How does a small protein grip a surface rich in tryptophan, leucine and proline, with charged residues scattered among them? Nonpolar side chains gain from being buried together, but their shapes must fit, and any polar group buried with them needs a partner. This is the problem posed by a largely helical site on L-lactate dehydrogenase (cytochrome) from Pseudomonadota.

The target sequence: MDRGGARRLSRAATVDDYRQLARKRLPSFLFHYVDGAAGDERTARANLSDLANVELRQRTMINVGSVSTETTVLGQAMKMPVGLGPVGLAGLMARRGEVQAFAAAREAGIPFCLSTLGVCSLEEVSEAAGEAPWFQLYHFRDKHVMAELLSRTREAGVRVLVLTVDVPVSGIRHRDRRHGLTGTIWDHAPQVLSRPRWCWDVAMNGRPLVFGSIARSVPSATKLGDFWGWLSRNFDPTLDLEAVAAVCESWQGPVIVKGIMSRHDARKALDAGASGIVVSNHGGRQLDGVSSSITVLQNIVSEVDGKVPVLFDGGIRSGLDVVRALTVGADMCLLGRAWTFALAAGGKAGLSQFLTDLQAQIANAMALTGAVRVGDLKIAPP

The starting design, a 66-residue minibinder: FYEELMTEDAGKLPSDVRDFYRRYQRFKRRGRGSSELLDEVMRGFVENPEVLETILEMVVRIPHIF

Predicted structure:
Amino acid sequence: MDRGGARRLSRAATVDDYRQLARKRLPSFLFHYVDGAAGDERTARANLSDLANVELRQRTMINVGSVSTETTVLGQAMKMPVGLGPVGLAGLMARRGEVQAFAAAREAGIPFCLSTLGVCSLEEVSEAAGEAPWFQLYHFRDKHVMAELLSRTREAGVRVLVLTVDVPVSGIRHRDRRHGLTGTIWDHAPQVLSRPRWCWDVAMNGRPLVFGSIARSVPSATKLGDFWGWLSRNFDPTLDLEAVAAVCESWQGPVIVKGIMSRHDARKALDAGASGIVVSNHGGRQLDGVSSSITVLQNIVSEVDGKVPVLFDGGIRSGLDVVRALTVGADMCLLGRAWTFALAAGGKAGLSQFLTDLQAQIANAMALTGAVRVGDLKIAPP
Amino acid sequence: FYEELMTEDAGKLPSDVRDFYRRYQRFKRRGRGSSELLDEVMRGFVENPEVLETILEMVVRIPHIF
Repeated sequence: MDRGGARRLSRAATVDDYRQLARKRLPSFLFHYVDGAAGDERTARANLSDLANVELRQRTMINVGSVSTETTVLGQAMKMPVGLGPVGLAGLMARRGEVQAFAAAREAGIPFCLSTLGVCSLEEVSEAAGEAPWFQLYHFRDKHVMAELLSRTREAGVRVLVLTVDVPVSGIRHRDRRHGLTGTIWDHAPQVLSRPRWCWDVAMNGRPLVFGSIARSVPSATKLGDFWGWLSRNFDPTLDLEAVAAVCESWQGPVIVKGIMSRHDARKALDAGASGIVVSNHGGRQLDGVSSSITVLQNIVSEVDGKVPVLFDGGIRSGLDVVRALTVGADMCLLGRAWTFALAAGGKAGLSQFLTDLQAQIANAMALTGAVRVGDLKIAPP
Repeated sequence: FYEELMTEDAGKLPSDVRDFYRRYQRFKRRGRGSSELLDEVMRGFVENPEVLETILEMVVRIPHIF
């Protein structure tokens, strides 16, 4: 990173500042892949606006001299109630991006959840860190691939499995079509070649560019392009409650079920054996027109009734947003786009800066609302 | 600059990485749009033509993921 780039990164204060840096660093198809959402992107915008409208209550004349952002979820202590949620293809955003992200998360004392569709394999990420991340699992039709993934996940020492249930089919994303699907491959060369740092760092020095966790299980596939056909055939639209229960039974540890948007589905996940759930509409990337995740959170928290942790994602952009979600009843938040933009903007250094600032923002919002521990937020509902 | 590289030869797109590199070298001799980093990237693509082609195929294919 040159001196001008280092100064711009150090001045990033908000997620949108990281987003603008990411826009300049990434080829446009990758930027719009991260930034875009399903349909007319109404649900993605509602996630942001509805979360921002959660009113916090200022409290004064309370001793907030020793605020702690620490919490424990599923027996794991963490320095703030935040984790890096699963994001596919993070190794296209920065050189070996999943390795860098877990390194930043470990320094910040929070979990990182590696996606099945990461560029770096589970083994690469685990070996680099000296410990395993959380692992996000997609349910594939191919039973041998599924069994092999679960076996490798267990052998790597993964404790927490995150089963995603909101992708029976791909969401329709108009922005991806606009930015990637026309003409010959040479029509798209300007967007790539105008990003020479990305070409150097990722295209040349971030190889291999594969789906590292599934590459061994699909030996006929040696490039990302080979995997597209396999993926389209292997996402499982028949995933049902019995399949979820089977995963929960076969996994010898906690399973978090991700993609819950109703009390009914929360109950089903608990009945299937989930050790936690994530209230999530997949960042508005699946069905455009559903409610924002924040507007359904309280009802789901009530249904779960403290039996398992309730995690939350969708529109988190600041420490205020984390406190907003916790006040409504979440036990912790997962970040998606926010950490991806920070990683794209400055790699591990950008992500570490963002996480440091995020923790300070959470502590600040806790103090100004009179909360000295994370648990205090739940006692004083909005 | 990059759009001009793409249409330098009577509006024809490059036929391959080597053709694109020849266009870049002509622009560089005219003092246009060059840096040491871009020079290294362009040499890397000529020496490893499959890299650029793989990336450009991702541009076409990534909208089909999920």

Every structure here is a computed model, and every binding outcome is a prediction drawn from such models rather than a measurement.

At the start, the binder's first two helices lie against target W186 and L193, and its third against P196 and W200. Its fourth helix and tail extend toward target F29, W228 and F235. Each variant changes the binder, beginning from the best design so far.

The variant with P to A at position 14 and V to A at position 51 is a weaker predicted hit than the starting design. Binder P14, in a loop, rests on target W186, while V51, in the fourth helix, meets target A203 and R207. Alanine offers less nonpolar surface at both places, which may be why the model cannot place this variant reliably. Both changes are dropped.

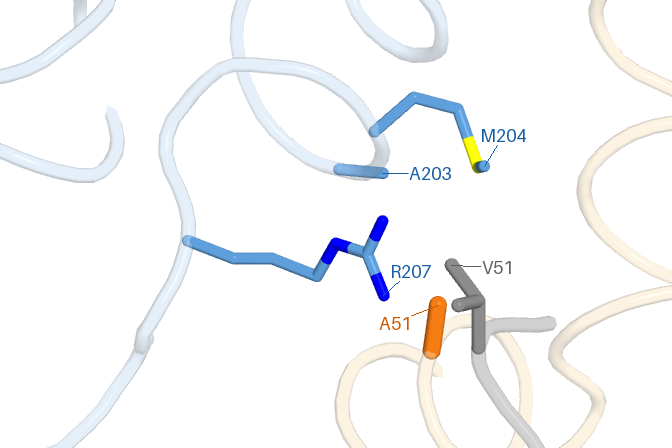
V to A at position 51 beside target A203, M204 and R207, with the old side chain gray, the new one orange and target residues blue. These views use one predicted model apiece and draw its polar contacts as dashes; the text follows the consensus of the predictions, so the two can differ.

With E to R at position 40, predicted binding goes up. Both side chains lie against target W200 from the third helix, and binder I55 now also reaches target F29. Arginine's long, positively charged side chain plausibly suits an indole face better than glutamate's carboxylate does. This becomes the best design so far.

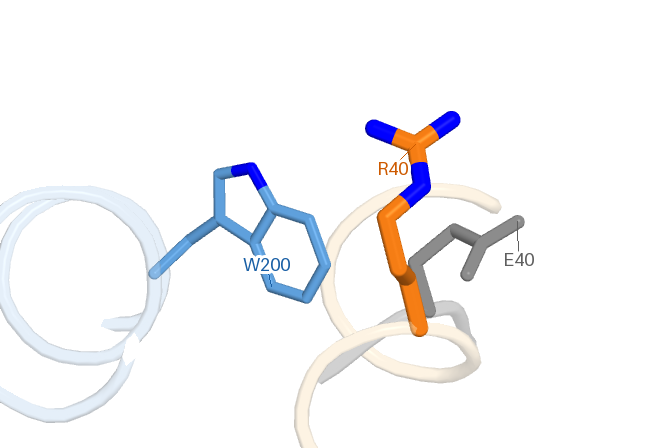
E to R at position 40, beside target W200.

Introduced together, E to M at position 3, V to I at 17, V to P at 41 and M to Q at 58 produce a large predicted loss in binding, with no dependable pose. Binder V41 sits against target P196, C199 and W200, and proline there could disrupt the third helix. Glutamine at 58 would bring a polar amide among target F29, L92 and L224. Either is a reasonable suspect, and none of the changes is kept.

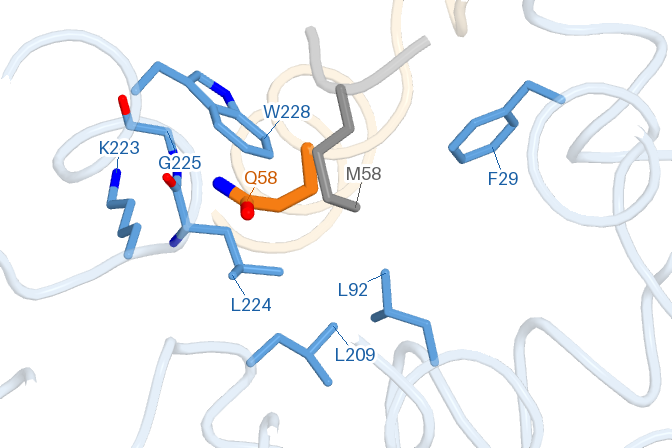
M to Q at position 58, laid onto the earlier design's pose, with target F29, L92, L224 and W228.

The binder with P to L at position 14, V to I at 17, L to K at 37 and L to N at 52 is a far weaker hit in prediction, and its placement is uncertain. Binder P14, V17 and L52 all touch target W186, so that ring's surroundings are remodeled at once. Lysine at 37 would also put a charge beside target R197, where leucine covers P196 and W200. The variant is set aside.

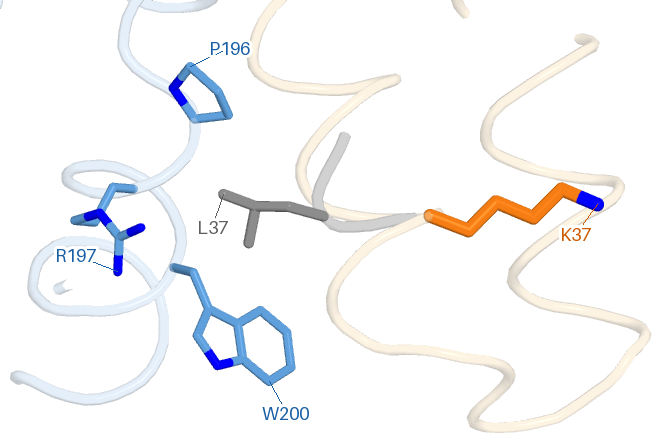
L to K at position 37, laid onto the earlier design's pose, with target P196, R197 and W200.

On changing Y to H at position 2, L to F at 37, F to H at 45 and I to D at 62, computed binding falls steeply and no reliable complex emerges. Binder Y2 hydrogen-bonds to the backbone of target L193, F45 covers L193, C199 and M204, and I62 touches F29 and W228. Three of the changes bring more polar groups to these largely oily patches, with aspartate probably the hardest to bury. All are discarded.

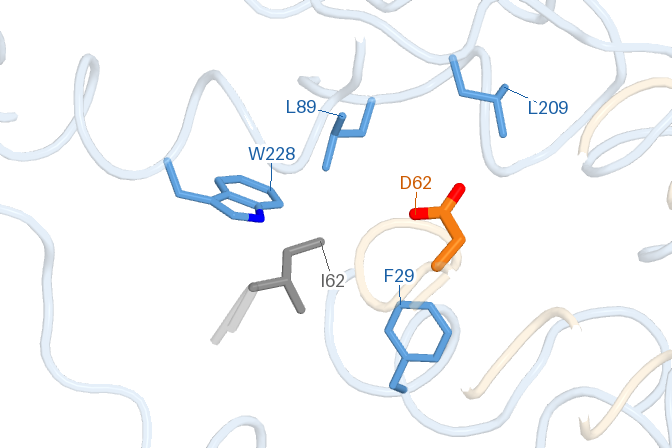
I to D at position 62, laid onto the earlier design's pose, with target F29, L89, L209 and W228.

Introduced alone, F to W at position 66 produces no net change in predicted binding. This terminal residue keeps target L117 and picks up F235, but gives up Y33 and a backbone hydrogen bond to R173. The larger ring seems to trade contacts evenly, and phenylalanine stays for now.

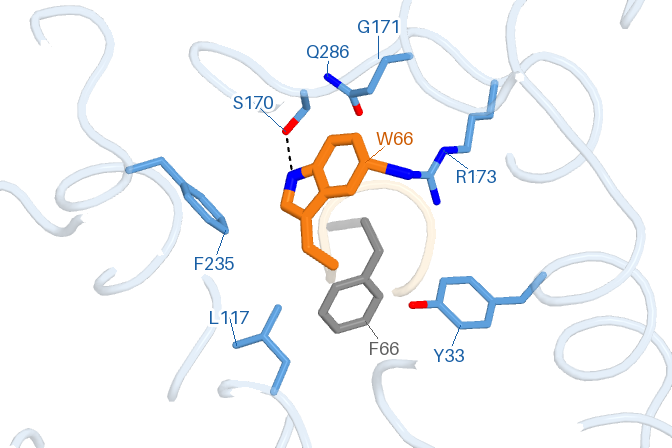
F to W at position 66, with target Y33, L117, R173 and F235.

The variant with R to Y at position 40, E to F at 57, V to I at 60 and H to R at 64 is modeled as a much weaker hit, without a trustworthy pose. Binder V60 fits against target I185 and shares a backbone hydrogen bond with G180, so extra bulk might crowd it. E57 and H64 only graze the target, and the old contacts do not identify a culprit. Nothing carries forward.

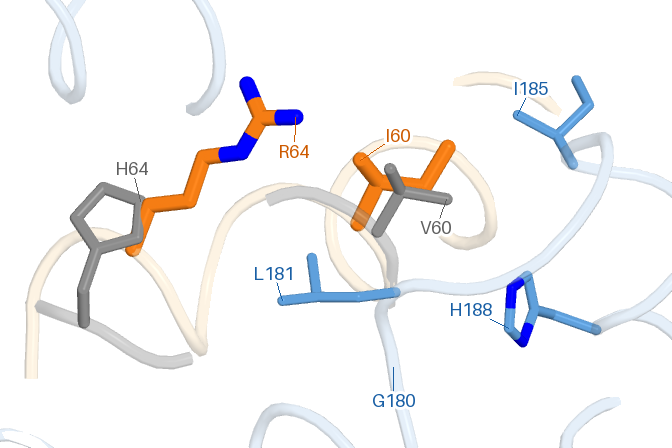
V to I at position 60 and H to R at 64, with target G180, L181, I185 and H188.

With V to Y at position 59 and R to Y at 61, expected binding rises. Both sit in the fourth helix. Valine touched target F29 and H188; tyrosine keeps them, reaches G180, L181, I185 and V192, and hydrogen-bonds to Q191, while its backbone pairs with that of L181. Binder Y61 retains target W228 and adds G225, where the lack of a side chain can leave room for a ring. The pair appears to fill space previously unused, and both enter the best design so far.

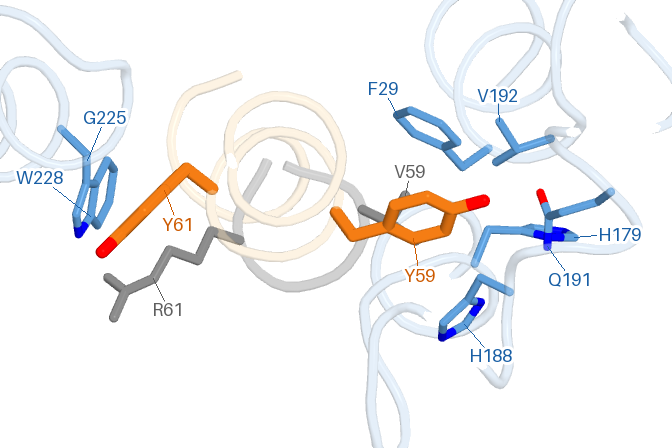
V to Y at position 59 and R to Y at 61, with target F29, H188, Q191, V192, G225 and W228.

Made together, M to A at position 6, L to P at 13, F to L at 20 and F to W at 66 produce a predicted gain in binding. The first three withdraw from target W186: A6 keeps P190, P13 meets D187 and L20 keeps L193. Binder V17 regains its contact with W186. At the tail, W66 extends beyond target L117 to Y138, V167 and F235, and its backbone hydrogen-bonds to Y33. Since this tryptophan was neutral earlier, the gain may lie in the other changes or in the combination. All four are kept.

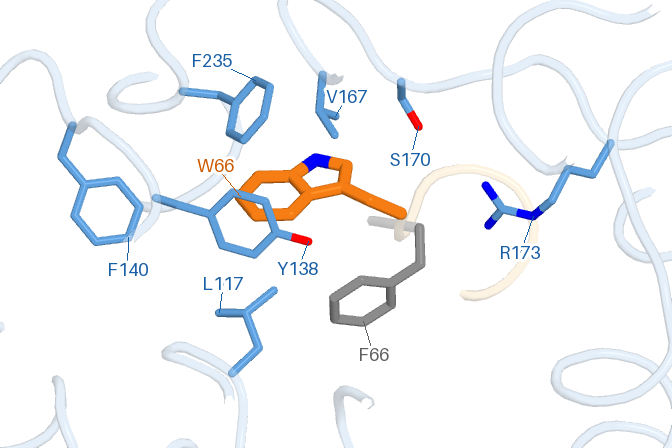
F to W at position 66, with target L117, Y138, V167 and F235.

The binder with S to V at position 15, I to W at 55, L to Y at 56 and P to Q at 63 is a far weaker predicted hit, and the model settles on no convincing pose. Binder I55 already nestles among target F29, V192, W198 and A203, and L56 among I185, W186, H188 and A189. Large rings may overfill these spaces, though the other changes could contribute. The variant is dropped.

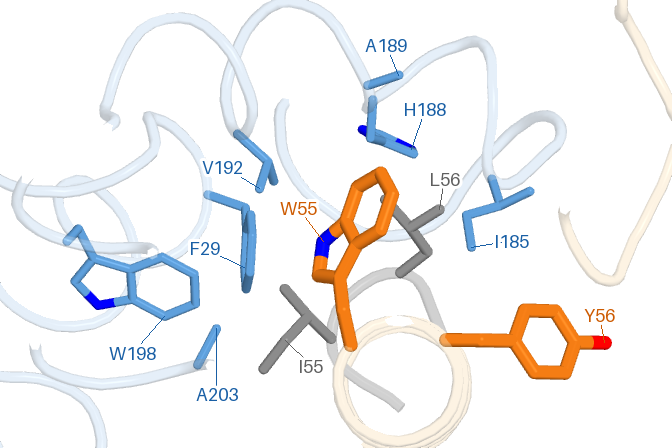
I to W at position 55 and L to Y at 56, with target F29, I185, H188, V192 and W198.

For V to L at position 51 with Y to L at 59, modeled binding goes down. Leucine at 51 keeps the same target neighbors, although nearby binder N48 loses target M204. Leucine at 59 preserves the backbone bond to target L181 but no longer reaches V192. Lost reach is a possible cause, but the two changes cannot be separated, and neither stays.

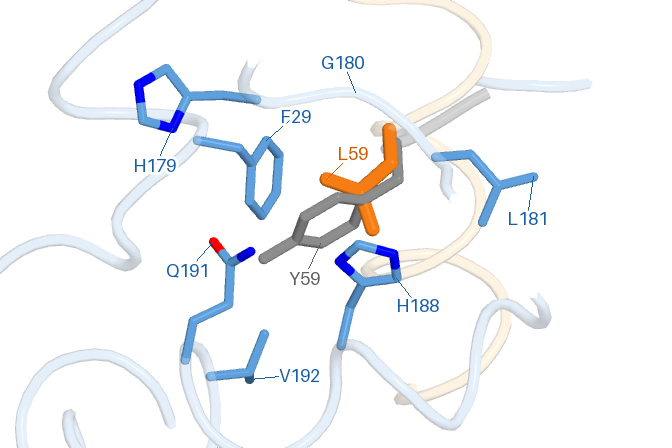
Y to L at position 59, with target F29, L181, H188 and V192.

Introduced into the best design so far, Y to R at position 61 produces a loss in computed binding. Arginine still touches target W228 but not G225, and binder Y59 loses its contact and backbone bond with target L181. This lone reversal shows that the tyrosine matters in the model, perhaps by seating the fourth helix. Y61 remains.

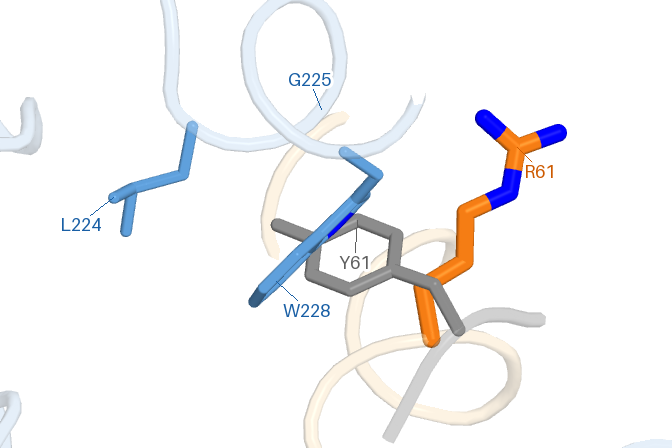
Y to R at position 61, with target L224, G225 and W228.

The variant with W to Y at position 66 is predicted to be a comparable hit. Tyrosine keeps target V167, F235 and the backbone bond to Y33, while releasing L117 and Y138. The tail's position apparently tolerates different aromatic rings, and tryptophan is retained.

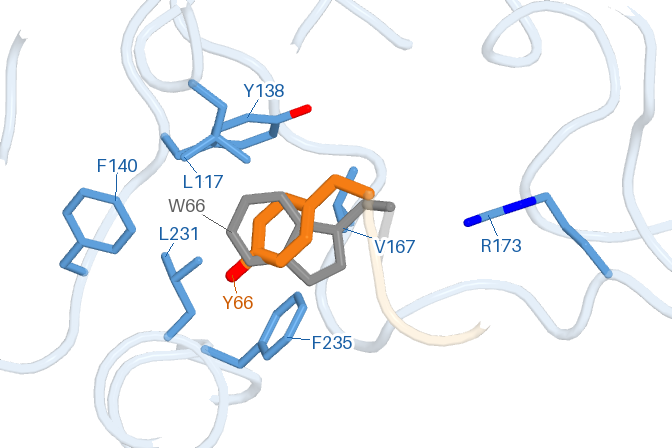
W to Y at position 66, with target L117, Y138, V167 and F235.

With R to L at position 40, predicted binding stays put. Leucine lies on target W200 just as arginine does. Positive charge therefore seems dispensable, and the earlier gain may have come mainly from removing glutamate. Arginine stays.

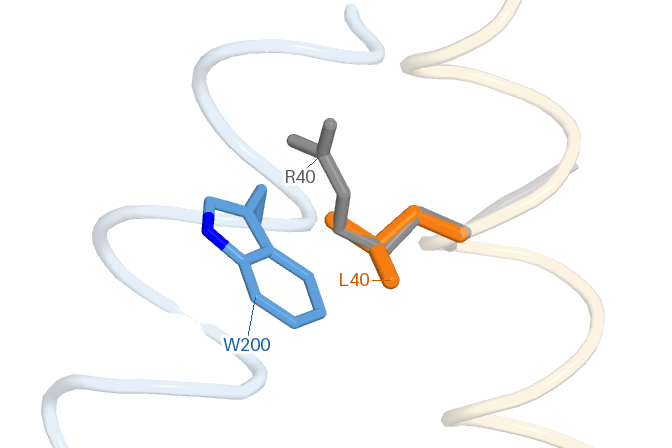
R to L at position 40, beside target W200.

Together, L to Y at position 37 and V to N at 51 produce an expected loss in binding. Tyrosine keeps target P196, R197 and W200, though binder V41 slips off W200. Asparagine hydrogen-bonds to target R207 but abandons A203 and M204, and binder N48 loses its own bond to R207. The new bond thus seems only to replace another while nonpolar contact shrinks. Neither change is kept.

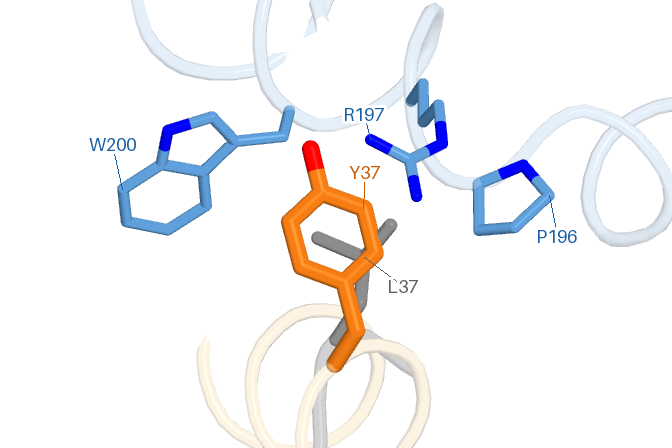
L to Y at position 37, with target P196, R197 and W200.

The best design overall carries A6, P13, L20, R40, Y59, Y61 and W66. It is predicted to bind far better than the starting design, with a confidently modeled interface.

Its sequence: FYEELATEDAGKPPSDVRDLYRRYQRFKRRGRGSSELLDRVMRGFVENPEVLETILEMYVYIPHIW

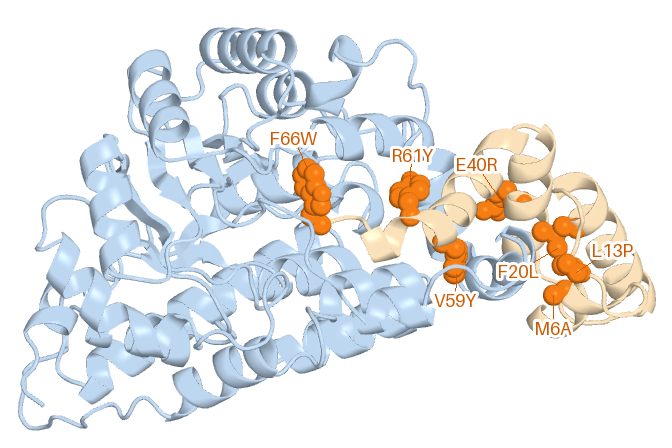
The whole final complex, with the target pale blue, the binder pale orange and side chains that differ from the start as orange spheres.

The predictions favor a broad nonpolar interface centered on the binder's fourth helix. They favor tyrosine at 61 against target G225 and W228, together with tyrosine at 59 reaching F29, L181 and V192. Position 40, on target W200, accepts arginine or leucine and fares worse with glutamate. Position 66 accepts an aromatic ring, with phenylalanine, tryptophan and tyrosine all tolerated.

Other preferences are less certain, because they rest on changes made in groups. The models favor keeping binder P14, V17 and L52 around target W186; L37, V41 and F45 along the stretch from L193 to M204; V51 beside A203; and medium-sized nonpolar side chains at 55, 56, 58 and 62. They argue against polar or charged groups on those oily patches, proline within the third helix, and large rings at 55 and 56.